How a nanobody meets a pentapeptide repeat protein: an annotated walk-through

The target was a pentapeptide repeat-containing protein from an unclassified Mesorhizobium; the sequence used may be only one domain of it. Proteins of this family typically coil into a right-handed, four-sided helix of beta-strands.

Target sequence: MRAREIQRSNFQGANLTNVDFTKAELGRAQFHDADISGSRFSFANLARADFRGATFTAPIDFDRAFFFLTRIEGVDLSNSAGLSQWQLNMACGDARTELPSGLTRPEDWPCQFQQE

The binder was a nanobody, a single antibody domain that usually meets its target through three loops, CDR1 to CDR3. Residues are numbered sequentially along each chain as shown, not by an antibody scheme.

Starting nanobody: QVQLVESGGGSVQAGGSLRLSCAASGSISSFFAMGWFRQAPGKEREGVAALLVAERKAYYADSVKGRFTVSLDNAKNTVYLQMNSLKPEDTALYYCAAARRRINLGDSSDEYDYWGQGTQVTVSA

Predicted starting complex, target first:
Amino acid sequence: MRAREIQRSNFQGANLTNVDFTKAELGRAQFHDADISGSRFSFANLARADFRGATFTAPIDFDRAFFFLTRIEGVDLSNSAGLSQWQLNMACGDARTELPSGLTRPEDWPCQFQQE
Amino acid sequence: QVQLVESGGGSVQAGGSLRLSCAASGSISSFFAMGWFRQAPGKEREGVAALLVAERKAYYADSVKGRFTVSLDNAKNTVYLQMNSLKPEDTALYYCAAARRRINLGDSSDEYDYWGQGTQVTVSA
Repeated sequence: MRAREIQRSNFQGANLTNVDFTKAELGRAQFHDADISGSRFSFANLARADFRGATFTAPIDFDRAFFFLTRIEGVDLSNSAGLSQWQLNMACGDARTELPSGLTRPEDWPCQFQQE
Repeated sequence: QVQLVESGGGSVQAGGSLRLSCAASGSISSFFAMGWFRQAPGKEREGVAALLVAERKAYYADSVKGRFTVSLDNAKNTVYLQMNSLKPEDTALYYCAAARRRINLGDSSDEYDYWGQGTQVTVSA
């Protein structure tokens, strides 16, 4: 499957365990309530993608994924690999978002949004 | 092909200000991102500030938030770093960098394809 074929994709509630999304174009993709355990998003475009309600019980690889305005409010990212402070600074989380050790919540969370 | 030239470095006492310039030999609008990195003696190079060029949105390392500001002058093909309230910890060689492809700003210097030669900033107590 070509990366462009999955932009704006709706994965709501999907079982996406151990999927390789390396370099995938996932701008505005919906992962609401999806199980993404063990999946890899290395170098993926996640701009404006929505992970609210997503669950993962195995490590998720976000190494160098592009997190511009990525929705992570209430998401537990503590078991994620490859996350950096710069990715989080571009993303949109909130006080409920849980982070791997060594990372801090940006002070400008939550982002201000109009209706989606 | 594209050249980046920094200027504006120098010596200043703590609490002072400096403005660094990064002039590009070509159009800045062709870049996805431009950023500033610094390397202090005995430390690894770190991202200081970065700009998503099309969005005109800047991001900063926590250590410089509120003190440093990135700005862009498209007409002059120049990016600036205004450094206020300087501290001795800000002493470093400062580099301008640019990328045409989508990248994660200040995470790793190896994502940037174009680099300046650096300009020294020294802040004395």

Every structure and every effect on binding described here was computed by a structure prediction model, and none was measured at the bench.

In the starting model, the nanobody sat over a patch of target loops and helix. Its Phe32 (CDR1) lay against target Phe66, and its Leu52 and Glu55 (CDR2) against target Phe68. Tyr59, also in CDR2, covered target Trp86, Asn89 and Met90. CDR3 did the rest. Arg102 formed a salt bridge with target Glu25 and touched Asn45 and Phe66, while Asn104 hydrogen-bonded to the backbone of target Arg64 and Ala65. Leu105 rested on Trp86 and Met90, Asp107 hydrogen-bonded to Ser84, and Asp110 paired with Arg64. This design was the first template; each mutant below was compared with the template of its moment.

1. The first mutant combined Phe32→Tyr in CDR1 with Leu52→Ser in CDR2. Predicted affinity was far lower, and the template stayed as it was. Phe32 had been covering target Phe66, and Leu52 had been covering Phe68. With both swaps in place, the model gave no reliable placement, so no new contacts could be read. Serine is small and polar, and probably offered Phe68 too little nonpolar surface, though the pair cannot be separated.

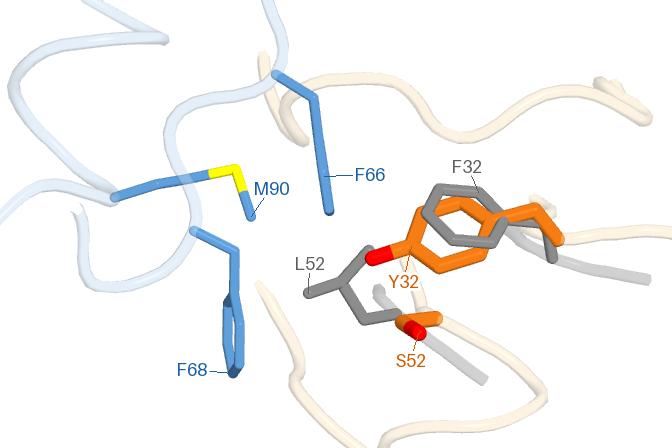
Phe32→Tyr and Leu52→Ser near target Phe66, Phe68 and Met90, with the old side chains in gray, the new ones in orange and the target's residues in blue. In every panel, a dashed line is a polar contact in that particular model; a bond that most other predictions lack is treated as absent in the text.

2. Next came two CDR3 swaps, Ile103→Thr and Asp107→Arg. The result was a much lower predicted affinity, and neither swap was kept. Ile103 had only grazed target Phe66, whereas Asp107 had hydrogen-bonded to Ser84 and lain against Trp86. The mutant's pose was too uncertain to interpret. Asp107→Arg replaced a negative charge with a positive one, which may have cost the contacts made there.

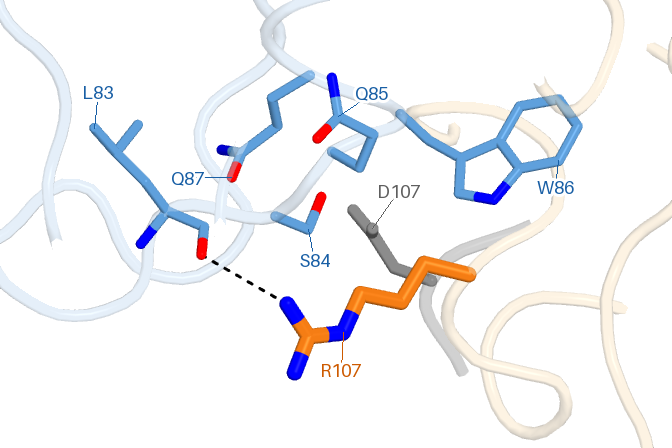
Asp107→Arg beside target Leu83, Ser84, Gln85, Trp86 and Gln87.

3. Leu52→Trp was paired with Glu111→Gln. Predicted affinity again fell by a large margin, leaving the template unchanged. Leu52 had been in contact with target Phe68, and Glu111 sat at the edge of Arg64's reach. No dependable interface emerged for the mutant. Tryptophan is much bulkier than leucine and perhaps did not fit in the same space; the second swap also removed a negative charge near Arg64, so the blame remains shared.

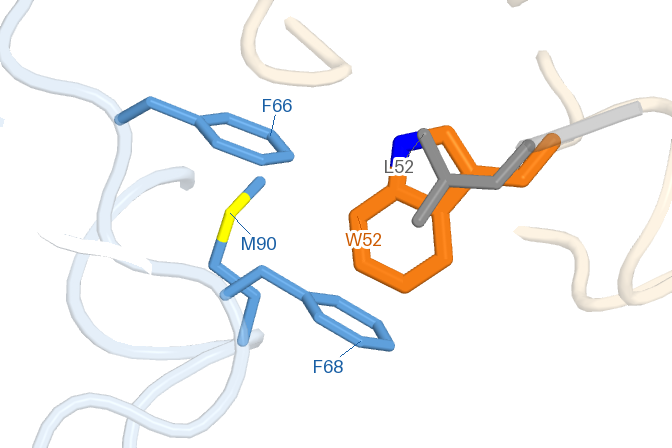
Leu52→Trp near target Phe66, Phe68 and Met90.

4. Two conservative CDR3 swaps followed: Leu105→Val and Asp110→Glu. This mutant had a lower predicted affinity, a plain loss, and was set aside. Leu105 had touched target Trp86 and Met90, and Asp110 had held a salt bridge with Arg64. Valine is still nonpolar and glutamate still negative, yet the model lost confidence in the binding pose. The contacts do not explain why such mild changes did so.

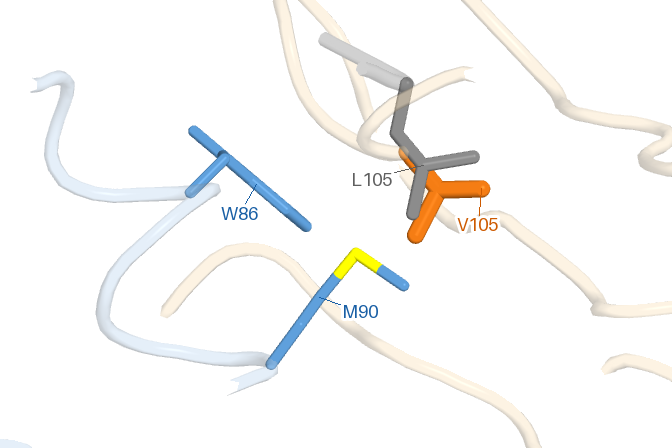
Leu105→Val near target Trp86 and Met90.

5. Leu105→Ile was then tried together with Gly106→Tyr. Predicted affinity dropped sharply, and the template was retained. Leu105 had been resting on target Trp86 and Met90, while Gly106, which has no side chain, just reached Trp86. How the new residues met the target could not be determined with confidence. Isoleucine is about the size of leucine, so the large tyrosine at 106 may have been the harder change to accommodate, but nothing here isolates it.

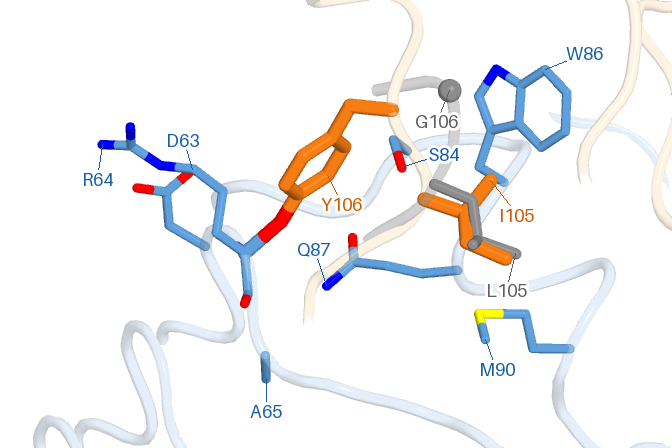
Leu105→Ile and Gly106→Tyr among target Asp63, Arg64, Ala65, Ser84, Trp86, Gln87 and Met90.

6. This mutant joined Glu55→Tyr in CDR2 to Leu105→Arg in CDR3. Predicted affinity was far higher, so both swaps were carried forward into a new template. Tyr55 kept the contact with target Phe68, and an aromatic ring probably suits that phenylalanine better than a charged carboxylate does. Arg105 left Trp86 and Met90 and lay instead along Arg64, Ser84 and Gln87. Arg102 gained a hydrogen bond to the backbone of Phe43, while Asp107 lost its bond to Ser84. The two swaps came together, so neither can claim the gain.

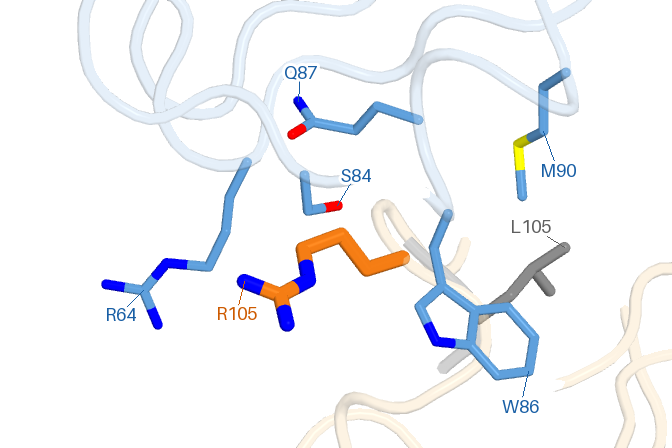
Leu105→Arg near target Arg64, Ser84, Trp86, Gln87 and Met90.

7. On the template now carrying Tyr55 and Arg105, Ala54→Lys was combined with Gly106→Pro. Predicted affinity was essentially unchanged, and the template was not replaced. Residue 54 had no steady contact with the target before or after. Pro106 did more than glycine, lying firmly against Trp86 and Met90, and Asn104 newly touched Phe66. Arg102, however, lost its hydrogen bond to the backbone of Phe43. Gains and losses may simply have offset each other.

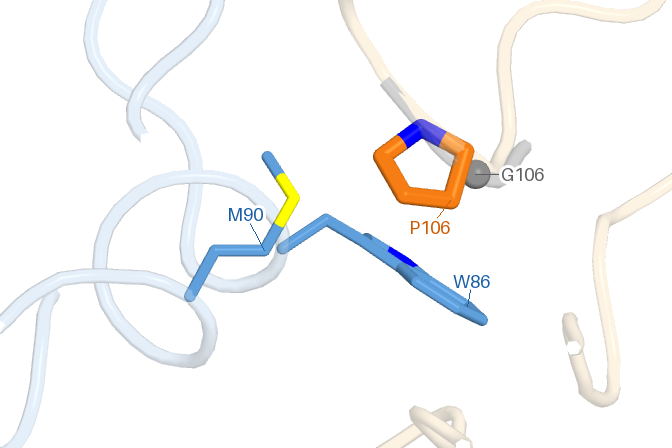
Gly106→Pro near target Trp86 and Met90.

8. Asn104→Leu and Asp107→Ser were made together. This cost a great deal of predicted affinity, and both were dropped. In the template, Asn104 hydrogen-bonded to the backbone of target Arg64, and Asp107 hydrogen-bonded to Trp86 while also lying against it. The mutant's interface was not predicted clearly enough to list contacts. Leucine's side chain cannot form hydrogen bonds, which probably hurt at 104, though serine's loss of charge at 107 may have contributed.

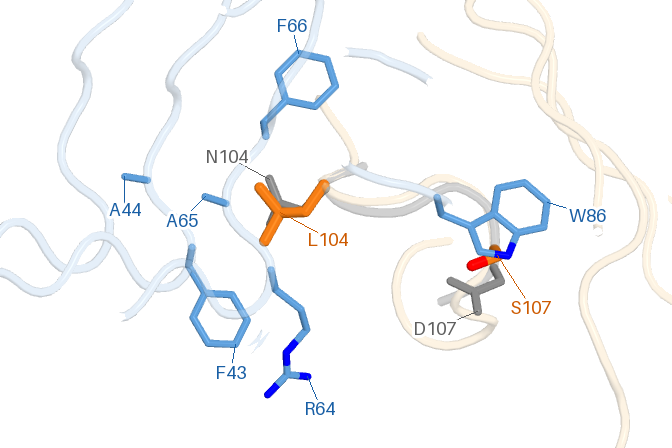
Asn104→Leu and Asp107→Ser, laid onto the earlier design's pose, near target Phe43, Ala44, Arg64, Ala65, Phe66 and Trp86.

9. Arg101→Asp was tested with Arg105→Met. Predicted affinity came out lower, and the template held. Here the pose remained readable. Residue 101 had no steady target contact in either version, even though its charge was reversed. Met105 stayed against target Arg64 and Gln87 but no longer reached Ser84. That is a small change on paper, and the contacts do not show which swap was responsible for the loss.

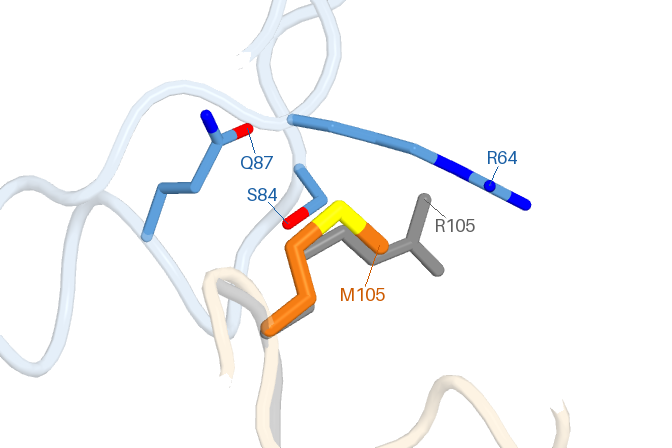
Arg105→Met near target Arg64, Ser84 and Gln87.

10. The next pair was Ala99→Gly and Arg105→Phe. Predicted affinity was much reduced, so the template kept Ala99 and Arg105. Ala99 had made no steady contact with the target; Arg105 had lain along Arg64, Ser84 and Gln87. The model could not place this mutant convincingly. Phenylalanine is aromatic and uncharged where arginine is long and polar, a mismatch that may have mattered at a site lined by polar residues.

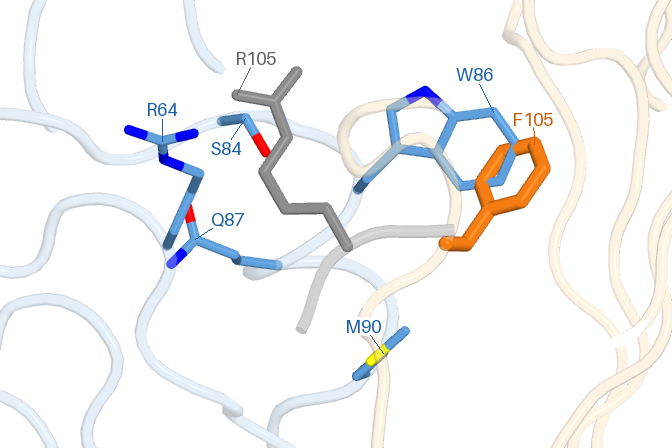
Arg105→Phe, laid onto the earlier design's pose, near target Arg64, Ser84, Trp86, Gln87 and Met90.

11. Tyr55→Leu was paired with Ile103→Leu. A large fall in predicted affinity followed, and Tyr55 and Ile103 stayed. Tyr55 had been covering target Phe68, while Ile103 made only marginal contact with Phe66. No trustworthy arrangement was found for the mutant. Leucine is nonpolar but lacks a ring, so losing the aromatic partner for Phe68 is a plausible cause, with the change at 103 not ruled out.

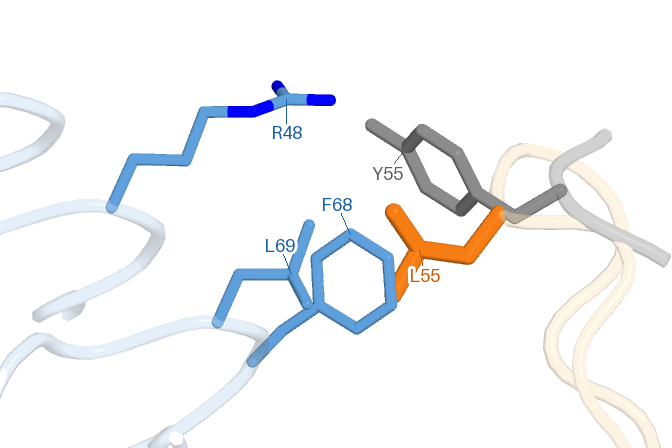
Tyr55→Leu, laid onto the earlier design's pose, near target Arg48, Phe68 and Leu69.

12. Arg102→Ile and Arg105→Glu removed two positive charges from CDR3. Predicted affinity was far below the template's, and neither swap was adopted. Arg102 had been busy: it held a salt bridge with target Glu25, hydrogen-bonded to the backbone of Phe43, and touched Asn45 and Phe66. Arg105 had lain along Arg64, Ser84 and Gln87. The mutant gave no usable pose. Isoleucine cannot pair with Glu25, which likely contributed, although position 105 changed as well.

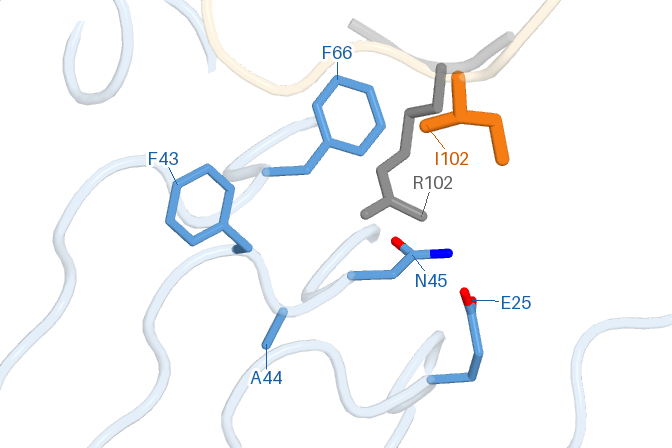
Arg102→Ile, laid onto the earlier design's pose, near target Glu25, Phe43, Ala44, Asn45 and Phe66.

13. Tyr55→Ala and Asp107→Val trimmed CDR2 and CDR3 at once. The model returned a drastically lower predicted affinity, and the template went on unaltered. Tyr55 had supplied the contact with target Phe68; Asp107 had hydrogen-bonded to Trp86 and rested on it. Once again the bound arrangement was too doubtful to describe. Alanine is probably too small to cover Phe68, and valine's side chain cannot hydrogen-bond, so either swap could have done damage.

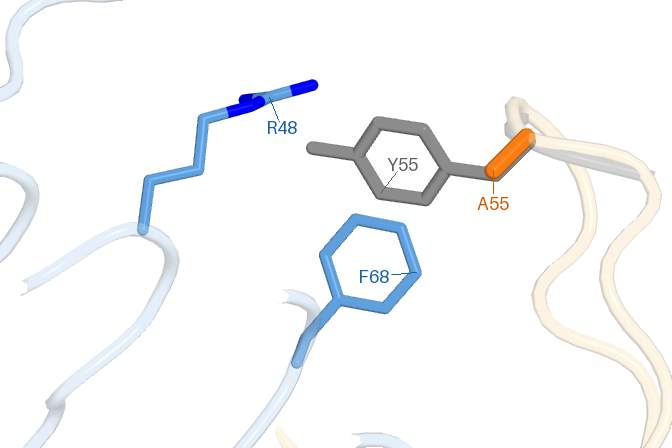
Tyr55→Ala, laid onto the earlier design's pose, near target Arg48 and Phe68.

14. Tyr59→Met in CDR2 was joined to Arg102→Tyr in CDR3. Predicted affinity was very much lower, and both original residues were retained. Tyr59 had covered target Trp86, Asn89 and Met90, while Arg102 had paired with Glu25 and bonded to the backbone of Phe43. The mutant's contacts could not be resolved. Tyrosine can hydrogen-bond but carries no positive charge, so the salt bridge with Glu25 was probably missed; methionine at 59 may also have counted against it.

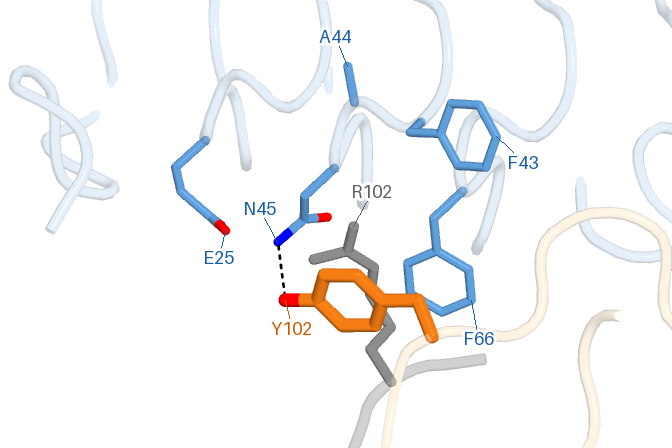
Arg102→Tyr near target Glu25, Phe43, Ala44, Asn45 and Phe66.

15. Tyr59→Phe was combined with Asp107→Phe. Predicted affinity suffered a large drop, and the template was left alone. Tyr59→Phe removes only a hydroxyl group and keeps the ring that faced target Trp86, Asn89 and Met90. Asp107→Phe is more drastic, exchanging a charged, hydrogen-bonding side chain at Trp86 for a bulky nonpolar one. No firm interface was predicted. The change at 107 looks the likelier culprit, but the pair was never split.

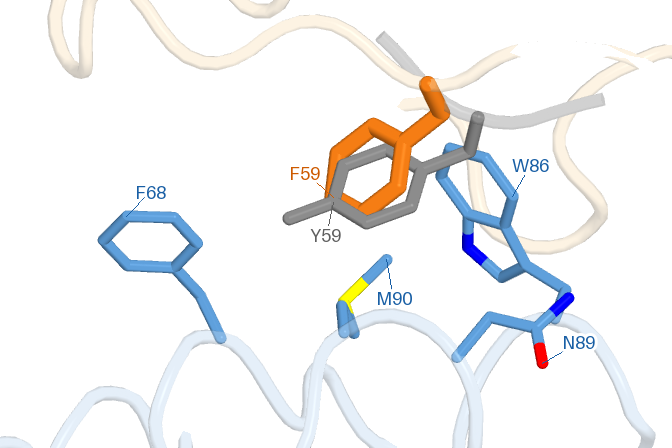
Tyr59→Phe near target Phe68, Trp86, Asn89 and Met90.

16. Tyr59→Ile was made alongside Arg105→Lys. This mutant had a lower predicted affinity, and the template was kept. Ile59 still touched target Trp86 and Met90 but not Asn89, and Lys105 held on to Arg64 and Gln87 but not Ser84. Binder Lys57 gained a salt bridge with target Asp108, while Asn104 lost its hydrogen bond to the backbone of Arg64. Isoleucine, smaller and without a ring, probably covered the helix less well, and the new salt bridge did not make up the difference.

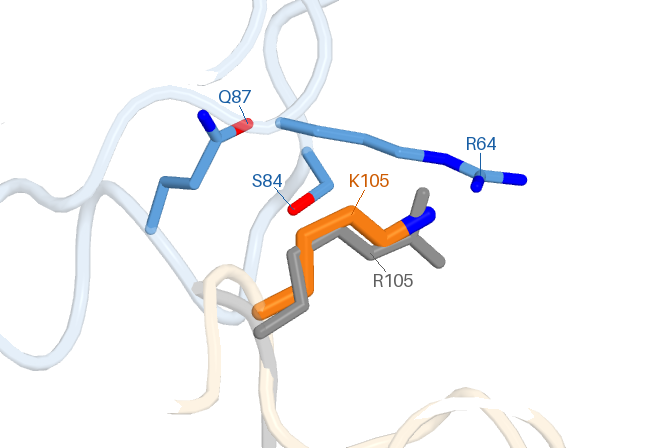
Arg105→Lys near target Arg64, Ser84 and Gln87.

17. Arg105→Met and Gly106→Pro, each seen earlier with a different partner, were now combined. Predicted affinity was higher, a plain gain, and both swaps entered the template beside Tyr55. Met105 kept target Arg64 and Gln87 while giving up Ser84. Pro106 lay against Trp86 and Met90, where its nonpolar ring probably suits the surface better than bare glycine. Asn104 gained a hydrogen bond to the backbone of Phe43 and moved its packing from Arg64 to Ala65 and Phe66; Arg102 lost its own bond to Phe43. The credit belongs to the pair.

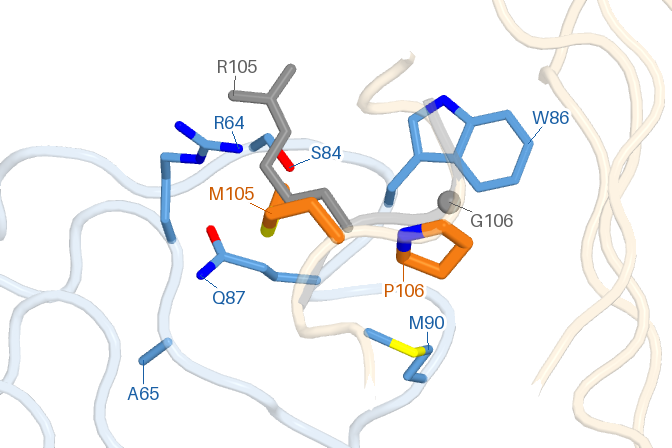
Arg105→Met and Gly106→Pro near target Arg64, Ala65, Ser84, Trp86, Gln87 and Met90.

That last mutant was the best design overall, with a predicted affinity far higher than the starting nanobody's. It differs from the start by Glu55→Tyr, Leu105→Met and Gly106→Pro.

Best design: QVQLVESGGGSVQAGGSLRLSCAASGSISSFFAMGWFRQAPGKEREGVAALLVAYRKAYYADSVKGRFTVSLDNAKNTVYLQMNSLKPEDTALYYCAAARRRINMPDSSDEYDYWGQGTQVTVSA

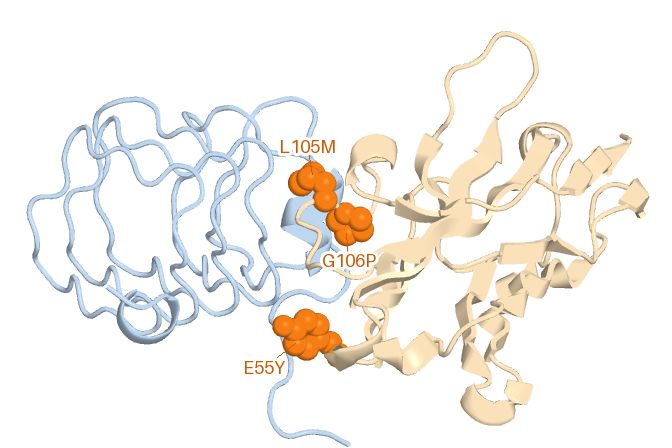
The whole final complex, with the target in pale blue, the binder in pale orange, and the side chains that differ from the start as orange spheres.

What does this target want from a binder? The predictions favor an aromatic CDR2 that covers two places. Tyr55 belongs over target Phe68, where leucine and alanine both appeared in mutants that fared badly. Tyr59 belongs over Trp86, Asn89 and Met90; isoleucine, methionine and phenylalanine were all in losing pairs, though the phenylalanine result may owe more to its partner. Leu52 is best left as a mid-sized nonpolar residue, since serine and tryptophan both came with large losses.

In CDR3, the predictions favor keeping Arg102 positive to pair with target Glu25, and keeping Asn104 able to hydrogen-bond to the target's backbone. Asp107 should stay: arginine, serine, valine and phenylalanine all accompanied large losses. Asp110 and Glu111 both form salt bridges with Arg64 in the final model, and their close relatives glutamate and glutamine did not help in the pairs tried.

Position 105 is subtler. Arginine arrived with a large gain, and methionine did better still beside Pro106 but worse beside Asp101, so its value seems to depend on its neighbors. Valine, isoleucine, phenylalanine, glutamate and lysine all sat in losing pairs. At 106, proline was neutral in one pairing and part of a gain in another, while tyrosine was in a losing one. Because every mutant carried two swaps, these are leanings rather than proofs, and single swaps would be the natural way to test them.